Client: The target is a DUF6916 domain-containing protein from Geobacteraceae.

Target sequence: MSEALTRSDFAGCLGSIFRVGPASDDQLELTLQQVSELTNCPGQESFSIILRGPAERLLQQGTYPFEHDRLGLQEIFIVPVARDKQGISYEAIFNRLVL

Starting minibinder: SYYGPYSAEDFDEAADIVEEVGLDYSIEDLVRAAKERLPNLSENFLMMVAQNVKKRGGTEHYRRVRSQ

Folding the sequences together gives this model.
């Protein structure tokens, strides 16, 4: 399995595009709009990202195989958390054990 | 790390339980309570669900986003 992405990996890709869908068809493009600061608890780190996609195609919550030019194939669980006339925002929260 | 192949329904069921328990509880307490009712879902997934629901103040927010 590929190594888990860190907050720094995402932060280096702000504004970039994550794509999902068959390569032979229109892929849905989501833009990496935000990467949160780390939130630390004893033994655990947490951060979140916001991906922004088009208003006309809702992805319900779930794990999707995103393709990214720099980060490669990344399976990410996203949750639609905001919607307006310009688009839909999805949040992904990453939790890691830190020993 | 990644939360696995859980479905939209798994998220919704867990989210409803988190809200039912009460959003004033800590993430740890919410995960413990939810795991008791949904033992097939991992603690890491339940933690992510609890974080989402607490951040958004309940499950109504998700219903609004999806119904538009």
């Amino acid at each position: 399995m590929s190594e888990a992405l860190t907050r720094s990996d995402f932060a280096g890709c702000l504004g970039s595009i994550f794509r999902v869908g068959p390569a032979s068809d229109d892929q849905l493009e989501l833009t990496l709009q935000q990467v949160s600061e780390l939130t630390n608890c004893p033994g655990q780190e947490s951060f979140s990202i916001i991906l922004r996609g088009p208003a006309e195609r809702l992805l319900q919550q779930g794990t999707y195989p995103f393709e990214h030019d720099r980060l490669g194939l990344q399976e990410i669980f996203i949750v639609p958390v905001a919607r307006d006339k310009q688009g839909i925002s999805y949040e992904a929260i990453f939790n890691r054990l830190v020993l | 790390s990644y939360y696995g192949p859980y479905s939209a329904e798994d998220f919704d069921e867990a989210a409803d339980i988190v809200e039912e328990v009460g959003l004033d509880y800590s993430i740890e307490d919410l995960v413990r309570a939810a795991k008791e009712r949904l033992p097939n879902l991992s603690e890491n997934f339940l933690m992510m669900v609890a974080q989402n629901v607490k951040k958004r103040g309940g499950t109504e927010h998700y219903r609004r986003v999806r119904s538009q």

Consultant: Every structure and effect on binding described here is computed rather than measured.

Client: Tell me what A8T/H61F in the binder does to predicted affinity.

Consultant: Lowers it. T8 still sits against target Q60 and Q61, but F61 cannot make the histidine's hydrogen bond to the target's V81 backbone. That loss may matter, though either swap could be responsible.

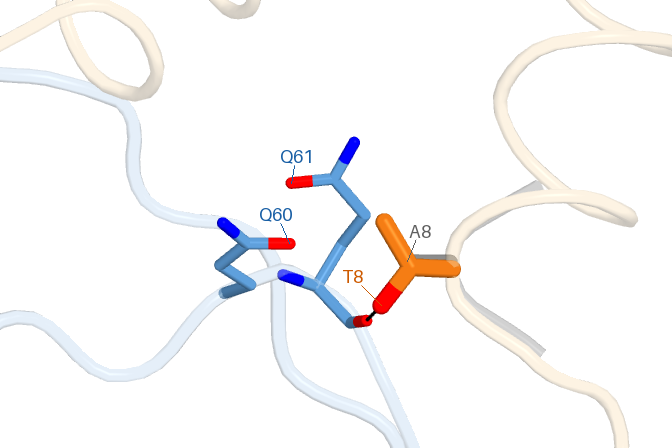
A8T beside target Q60 and Q61, with the old side chain gray, the new one orange and target residues blue. Throughout, dashed lines are the polar contacts of just the one model drawn; the text goes by what most predictions agree on, which may be fewer bonds.

Client: Does F11M hurt predicted binding?

Consultant: Yes, badly. Binder F11, on the first helix, rests against target Q61, F77 and V79. With methionine there, the binder cannot be placed reliably, which suggests that a flexible chain is a poor substitute for the flat ring.

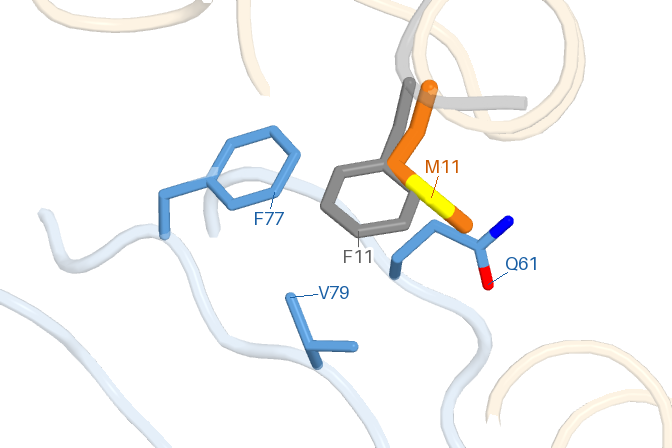
F11M laid onto the earlier pose, with target Q61, F77 and V79.

Client: I was wondering whether N52T makes this a weaker binder in the predictions.

Consultant: Not weaker; predicted stronger, in fact, so it becomes the running best. Both side chains, on the third helix, only graze target V79, E91 and I93. Binder K55 gains a hydrogen bond to target S48, while binder H61 loses its bond to target V81. Less polar threonine may suit this largely greasy patch.

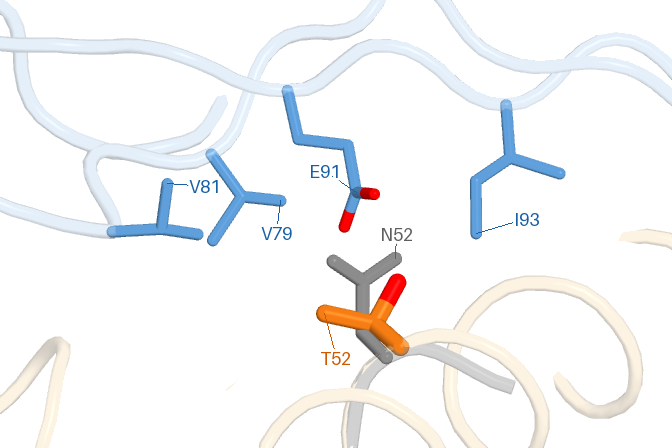
N52T with target V79, V81, E91 and I93.

Client: What does adding A8V/F45K do to modelled affinity?

Consultant: Lowers it sharply, leaving no dependable pose. Beforehand, binder A8 lies against target Q60 and Q61, and binder F45 against target F77. Crowding at the first site or a charge at the second could be the cause.

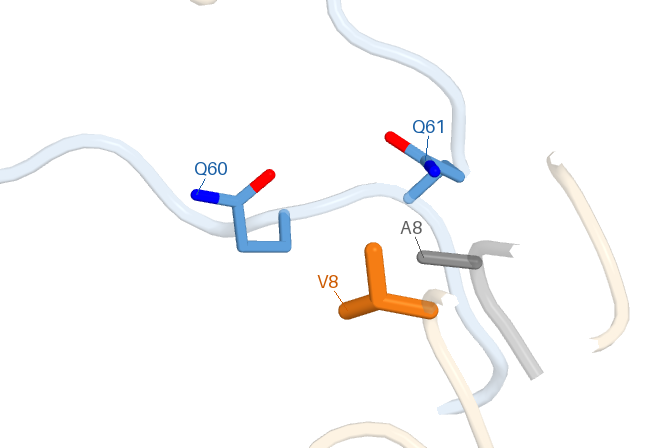
A8V beside target Q60 and Q61.

Client: Is Y2E/R56Y expected to hurt binding?

Consultant: Yes, it is. Binder Y2 leans on target T63, whereas E2 finds no lasting partner. Y56 stays against target V81 but trades arginine's salt bridge to target E91 for a hydrogen bond and packing. This variant cannot separate the two effects.

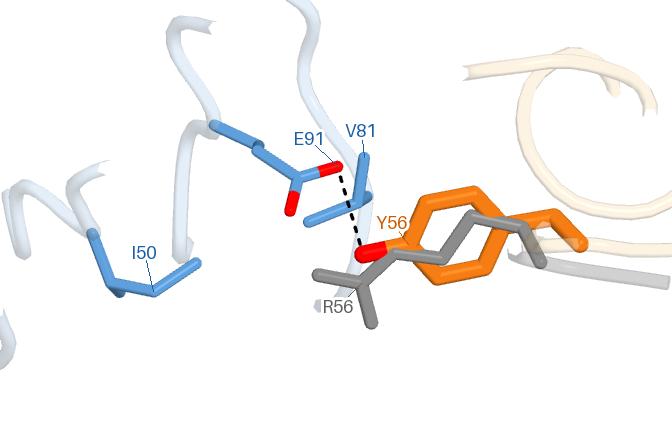
R56Y with target I50, V81 and E91.

Client: Might M48Y make this a weaker binder?

Consultant: Yes, predicted far weaker. Binder M48 touches target F77. Tyrosine also reaches target V79, A92 and I93, and hydrogen-bonds to the backbone of F77 and E91. Those added contacts do not explain the decline; perhaps the bulky ring fits only with strain.

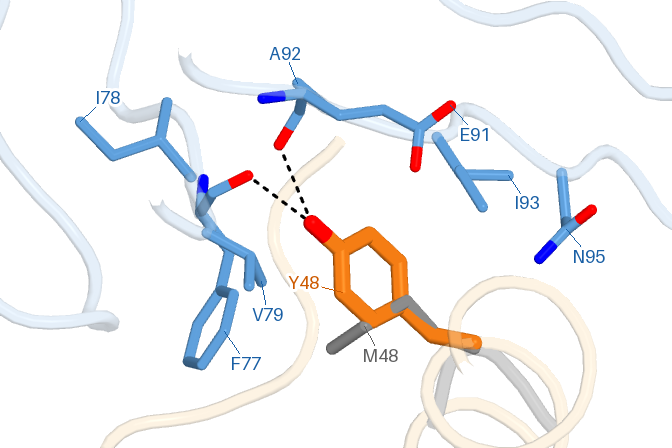
M48Y among target F77, V79, E91, A92 and I93.

Client: Tell me what M48S does to computed affinity.

Consultant: Lowers it greatly. Serine hydrogen-bonds to target N95 but gives up target F77, and the binder's N-terminal loop loses packing too. Taken with tyrosine, this suggests the site prefers a medium-sized, flexible, nonpolar side chain.

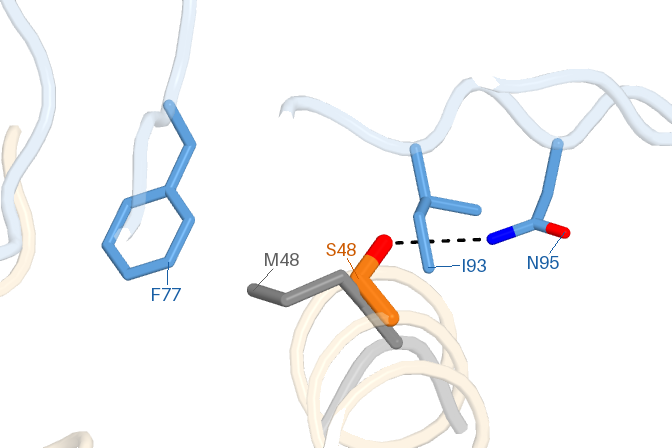
M48S with target F77, I93 and N95.

Client: Does F45W/R66K hurt binding?

Consultant: Yes, predicted binding suffers. W45 keeps the contact with target F77, and K66 keeps target L58 while adding Q61. Binder S1, Y2 and Y3 lose packing, although other contacts appear, so there is no clear culprit.

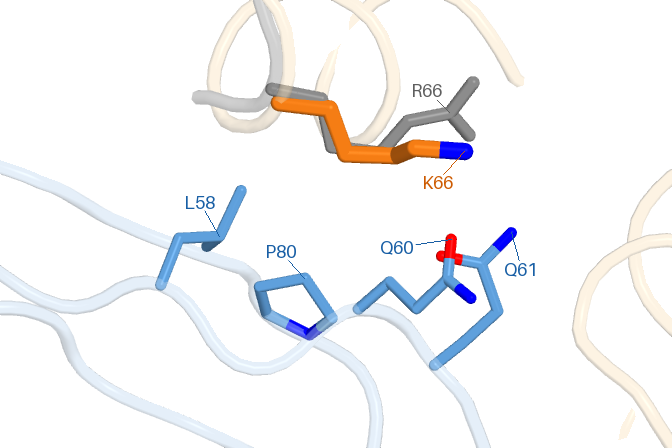
R66K with target L58, Q60, Q61 and P80.

Client: Could you tell me if A8L/Y62N weakens the binder?

Consultant: Yes, it is predicted to be much weaker, with no trustworthy pose. Leucine adds bulk where alanine meets target Q60 and Q61, and asparagine removes a ring that rests on target V79. Either could disrupt the fit.

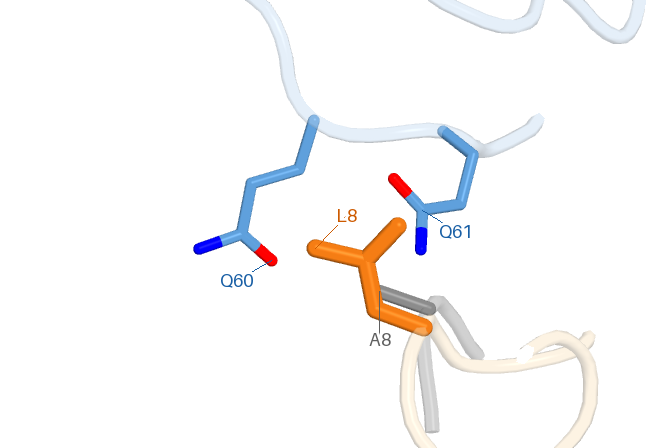
A8L laid onto the earlier pose, beside target Q60 and Q61.

Client: Tell me what T52L/R56Y does to predicted affinity.

Consultant: Raises it, and both swaps enter the running best. Where threonine only brushes target V79, E91 and I93, leucine settles against them. Y56 contacts target V81 and hydrogen-bonds to E91 in place of the salt bridge. Binder H61 regains its bond to target V81, and binder R66 gains one to target Q61. Leucine plausibly fills a hydrophobic gap, but neither swap is tested alone.

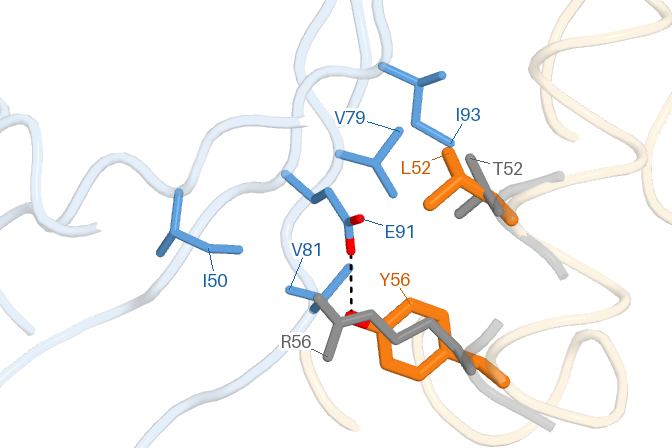
T52L/R56Y with target I50, V79, V81, E91 and I93.

Client: Does S1T/F11S hurt modelled binding?

Consultant: Yes, severely. S11 hydrogen-bonds to target Q61 but loses the ring's packing there and on target F77 and V79. T1 has no stable contact, where serine skims the target, and the binder shifts position. Losing the ring is the likelier cause, though the swaps come together.

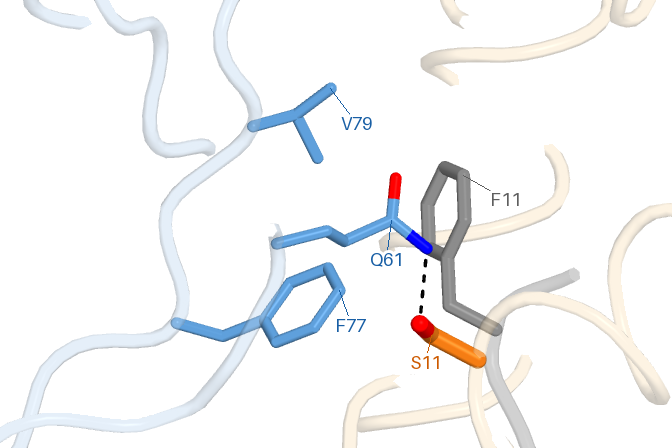
F11S with target Q61, F77 and V79.

Client: I was wondering if Y62F makes the binder weaker.

Consultant: Not weaker; predicted stronger, and it joins the running best. By now binder Y62, on the fourth helix, only grazes target P80, whereas phenylalanine rests on target V79. Dropping the hydroxyl probably lets the ring sit better on that nonpolar surface. Binder S1 also gains a hydrogen bond to the target's F77 backbone.

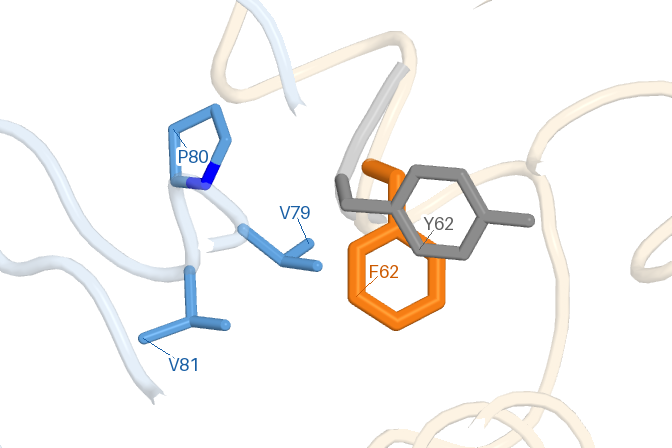
Y62F with target V79, P80 and V81.

Client: What does L52R/H61F do to expected affinity?

Consultant: Lowers it steeply. R52 forms a salt bridge with target E91 but loses leucine's contact with target V79. F61 replaces the hydrogen bond to target V81 with packing, and binder S1 loses its hold on target F77 and F94. The new charge pair apparently cannot make up for those losses.

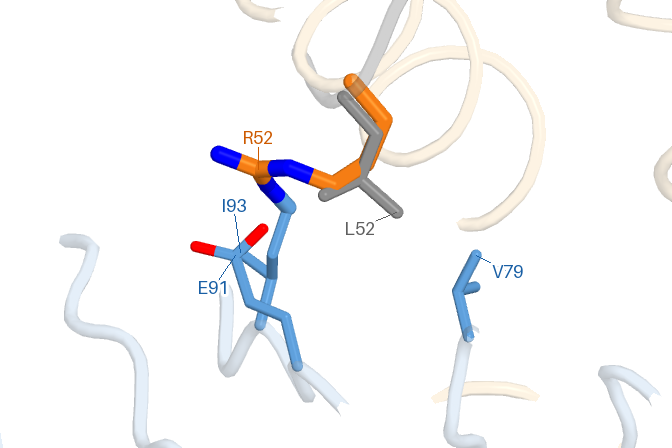
L52R with target V79, E91 and I93.

Client: Does Q68N hurt binding?

Consultant: No, predicted binding is essentially unchanged, and the running best keeps Q68. Either amide at the binder's tail hardly reaches target R83, so shortening it probably changes little.

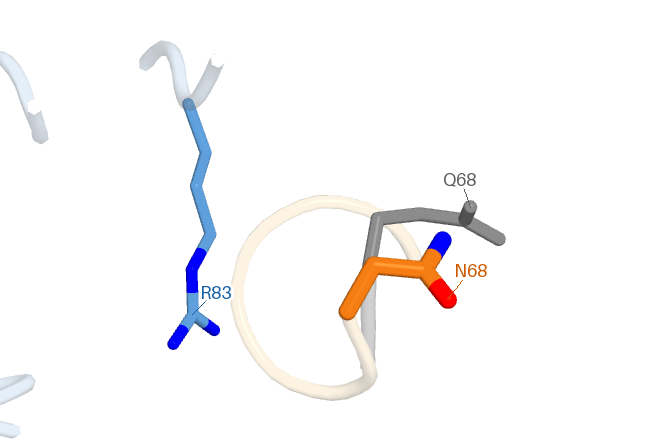
Q68N beside target R83.

Client: Might you tell me if F11G gives a weaker binder?

Consultant: Yes, weaker in the predictions. Glycine barely meets target Q61 and F77 and loses V79. Binder P5 and Y6 pick up contacts with target T63, and Y6 with target F77, which may be why the drop is milder than for the methionine and serine variants.

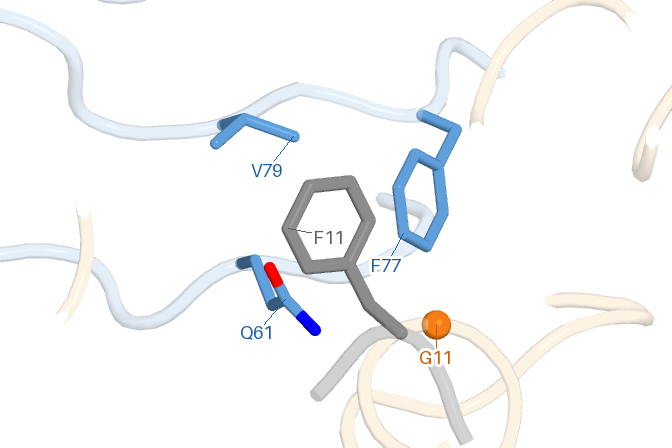
F11G with target Q61, F77 and V79.

Client: Tell me what S1V/Q68Y does to computed affinity.

Consultant: Lowers it. Y68 makes fuller contact with target R83, but V1 loses serine's hydrogen bonds to the target's F77 backbone and only skims target A4, F94 and N95. The loosened N-terminus is a plausible cause, though it is not isolated.

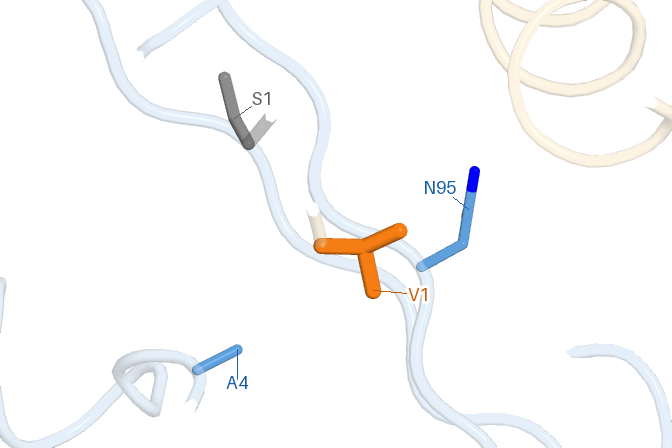
S1V with target A4 and N95, the old binder laid onto the new pose.

Client: Does E28W hurt binding?

Consultant: No, modelled binding stays about level, and the swap is not kept. On the binder's second helix, glutamate just brushes target C41 and tryptophan target P42, suggesting a peripheral site.

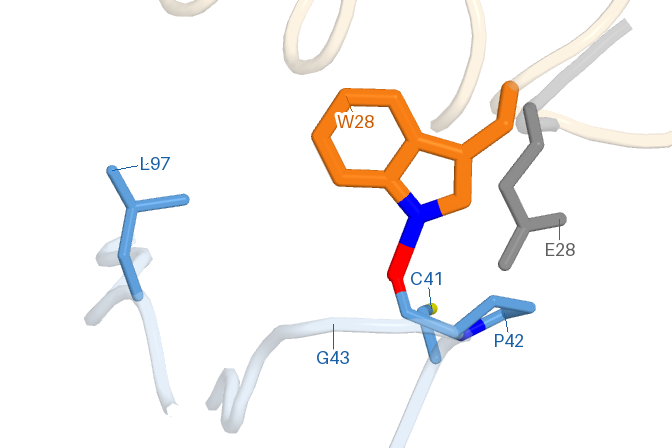
E28W near target C41, P42, G43 and L97.

Client: Which design comes out best overall?

Consultant: The one carrying N52L/R56Y/Y62F relative to the start. It is predicted to bind far better, and its modelled interface is a confident one.

Final sequence: SYYGPYSAEDFDEAADIVEEVGLDYSIEDLVRAAKERLPNLSENFLMMVAQLVKKYGGTEHFRRVRSQ

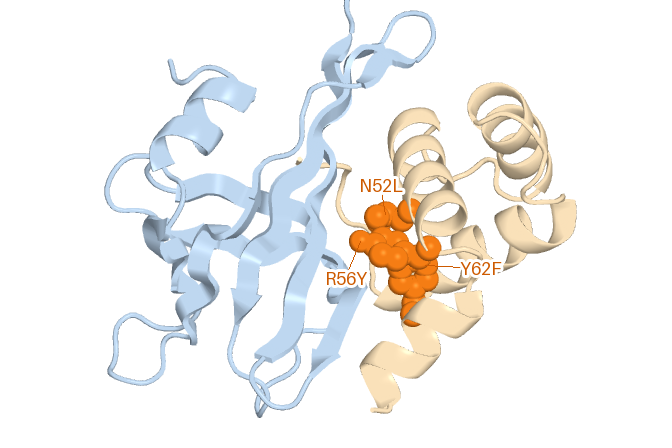
The final complex, with the target pale blue, the binder pale orange and side chains that differ from the start as orange spheres.

Client: What does this target want from a binder?

Consultant: The predictions favor nonpolar cover over the target's strand residues F77, V79 and I93. The binder supplies it with phenylalanines at 11, 45 and 62, methionine at 48 and leucine at 52.

Around that patch they favor polar partners. Binder K55 pairs its charge with target E91, which also takes a hydrogen bond from binder Y56. Binder Q51 bonds to target S46 and N95, and binder D12 and R66 to target Q61, where the binder's small A8 also sits. Binder S1, Y3 and H61 bond to the target's backbone at F77, I93 and V81, respectively.

The predictions argue against replacing binder F11, or making M48 either bulky or small and polar. Less certainly, since those swaps come in pairs, they disfavor enlarging binder A8, putting a positive charge at 45 or 52, and removing the hydrogen-bonding side chains at 1 and 61. Extra contacts alone do not ensure better predicted binding, and the swaps at peripheral positions 28 and 68 bring no gain.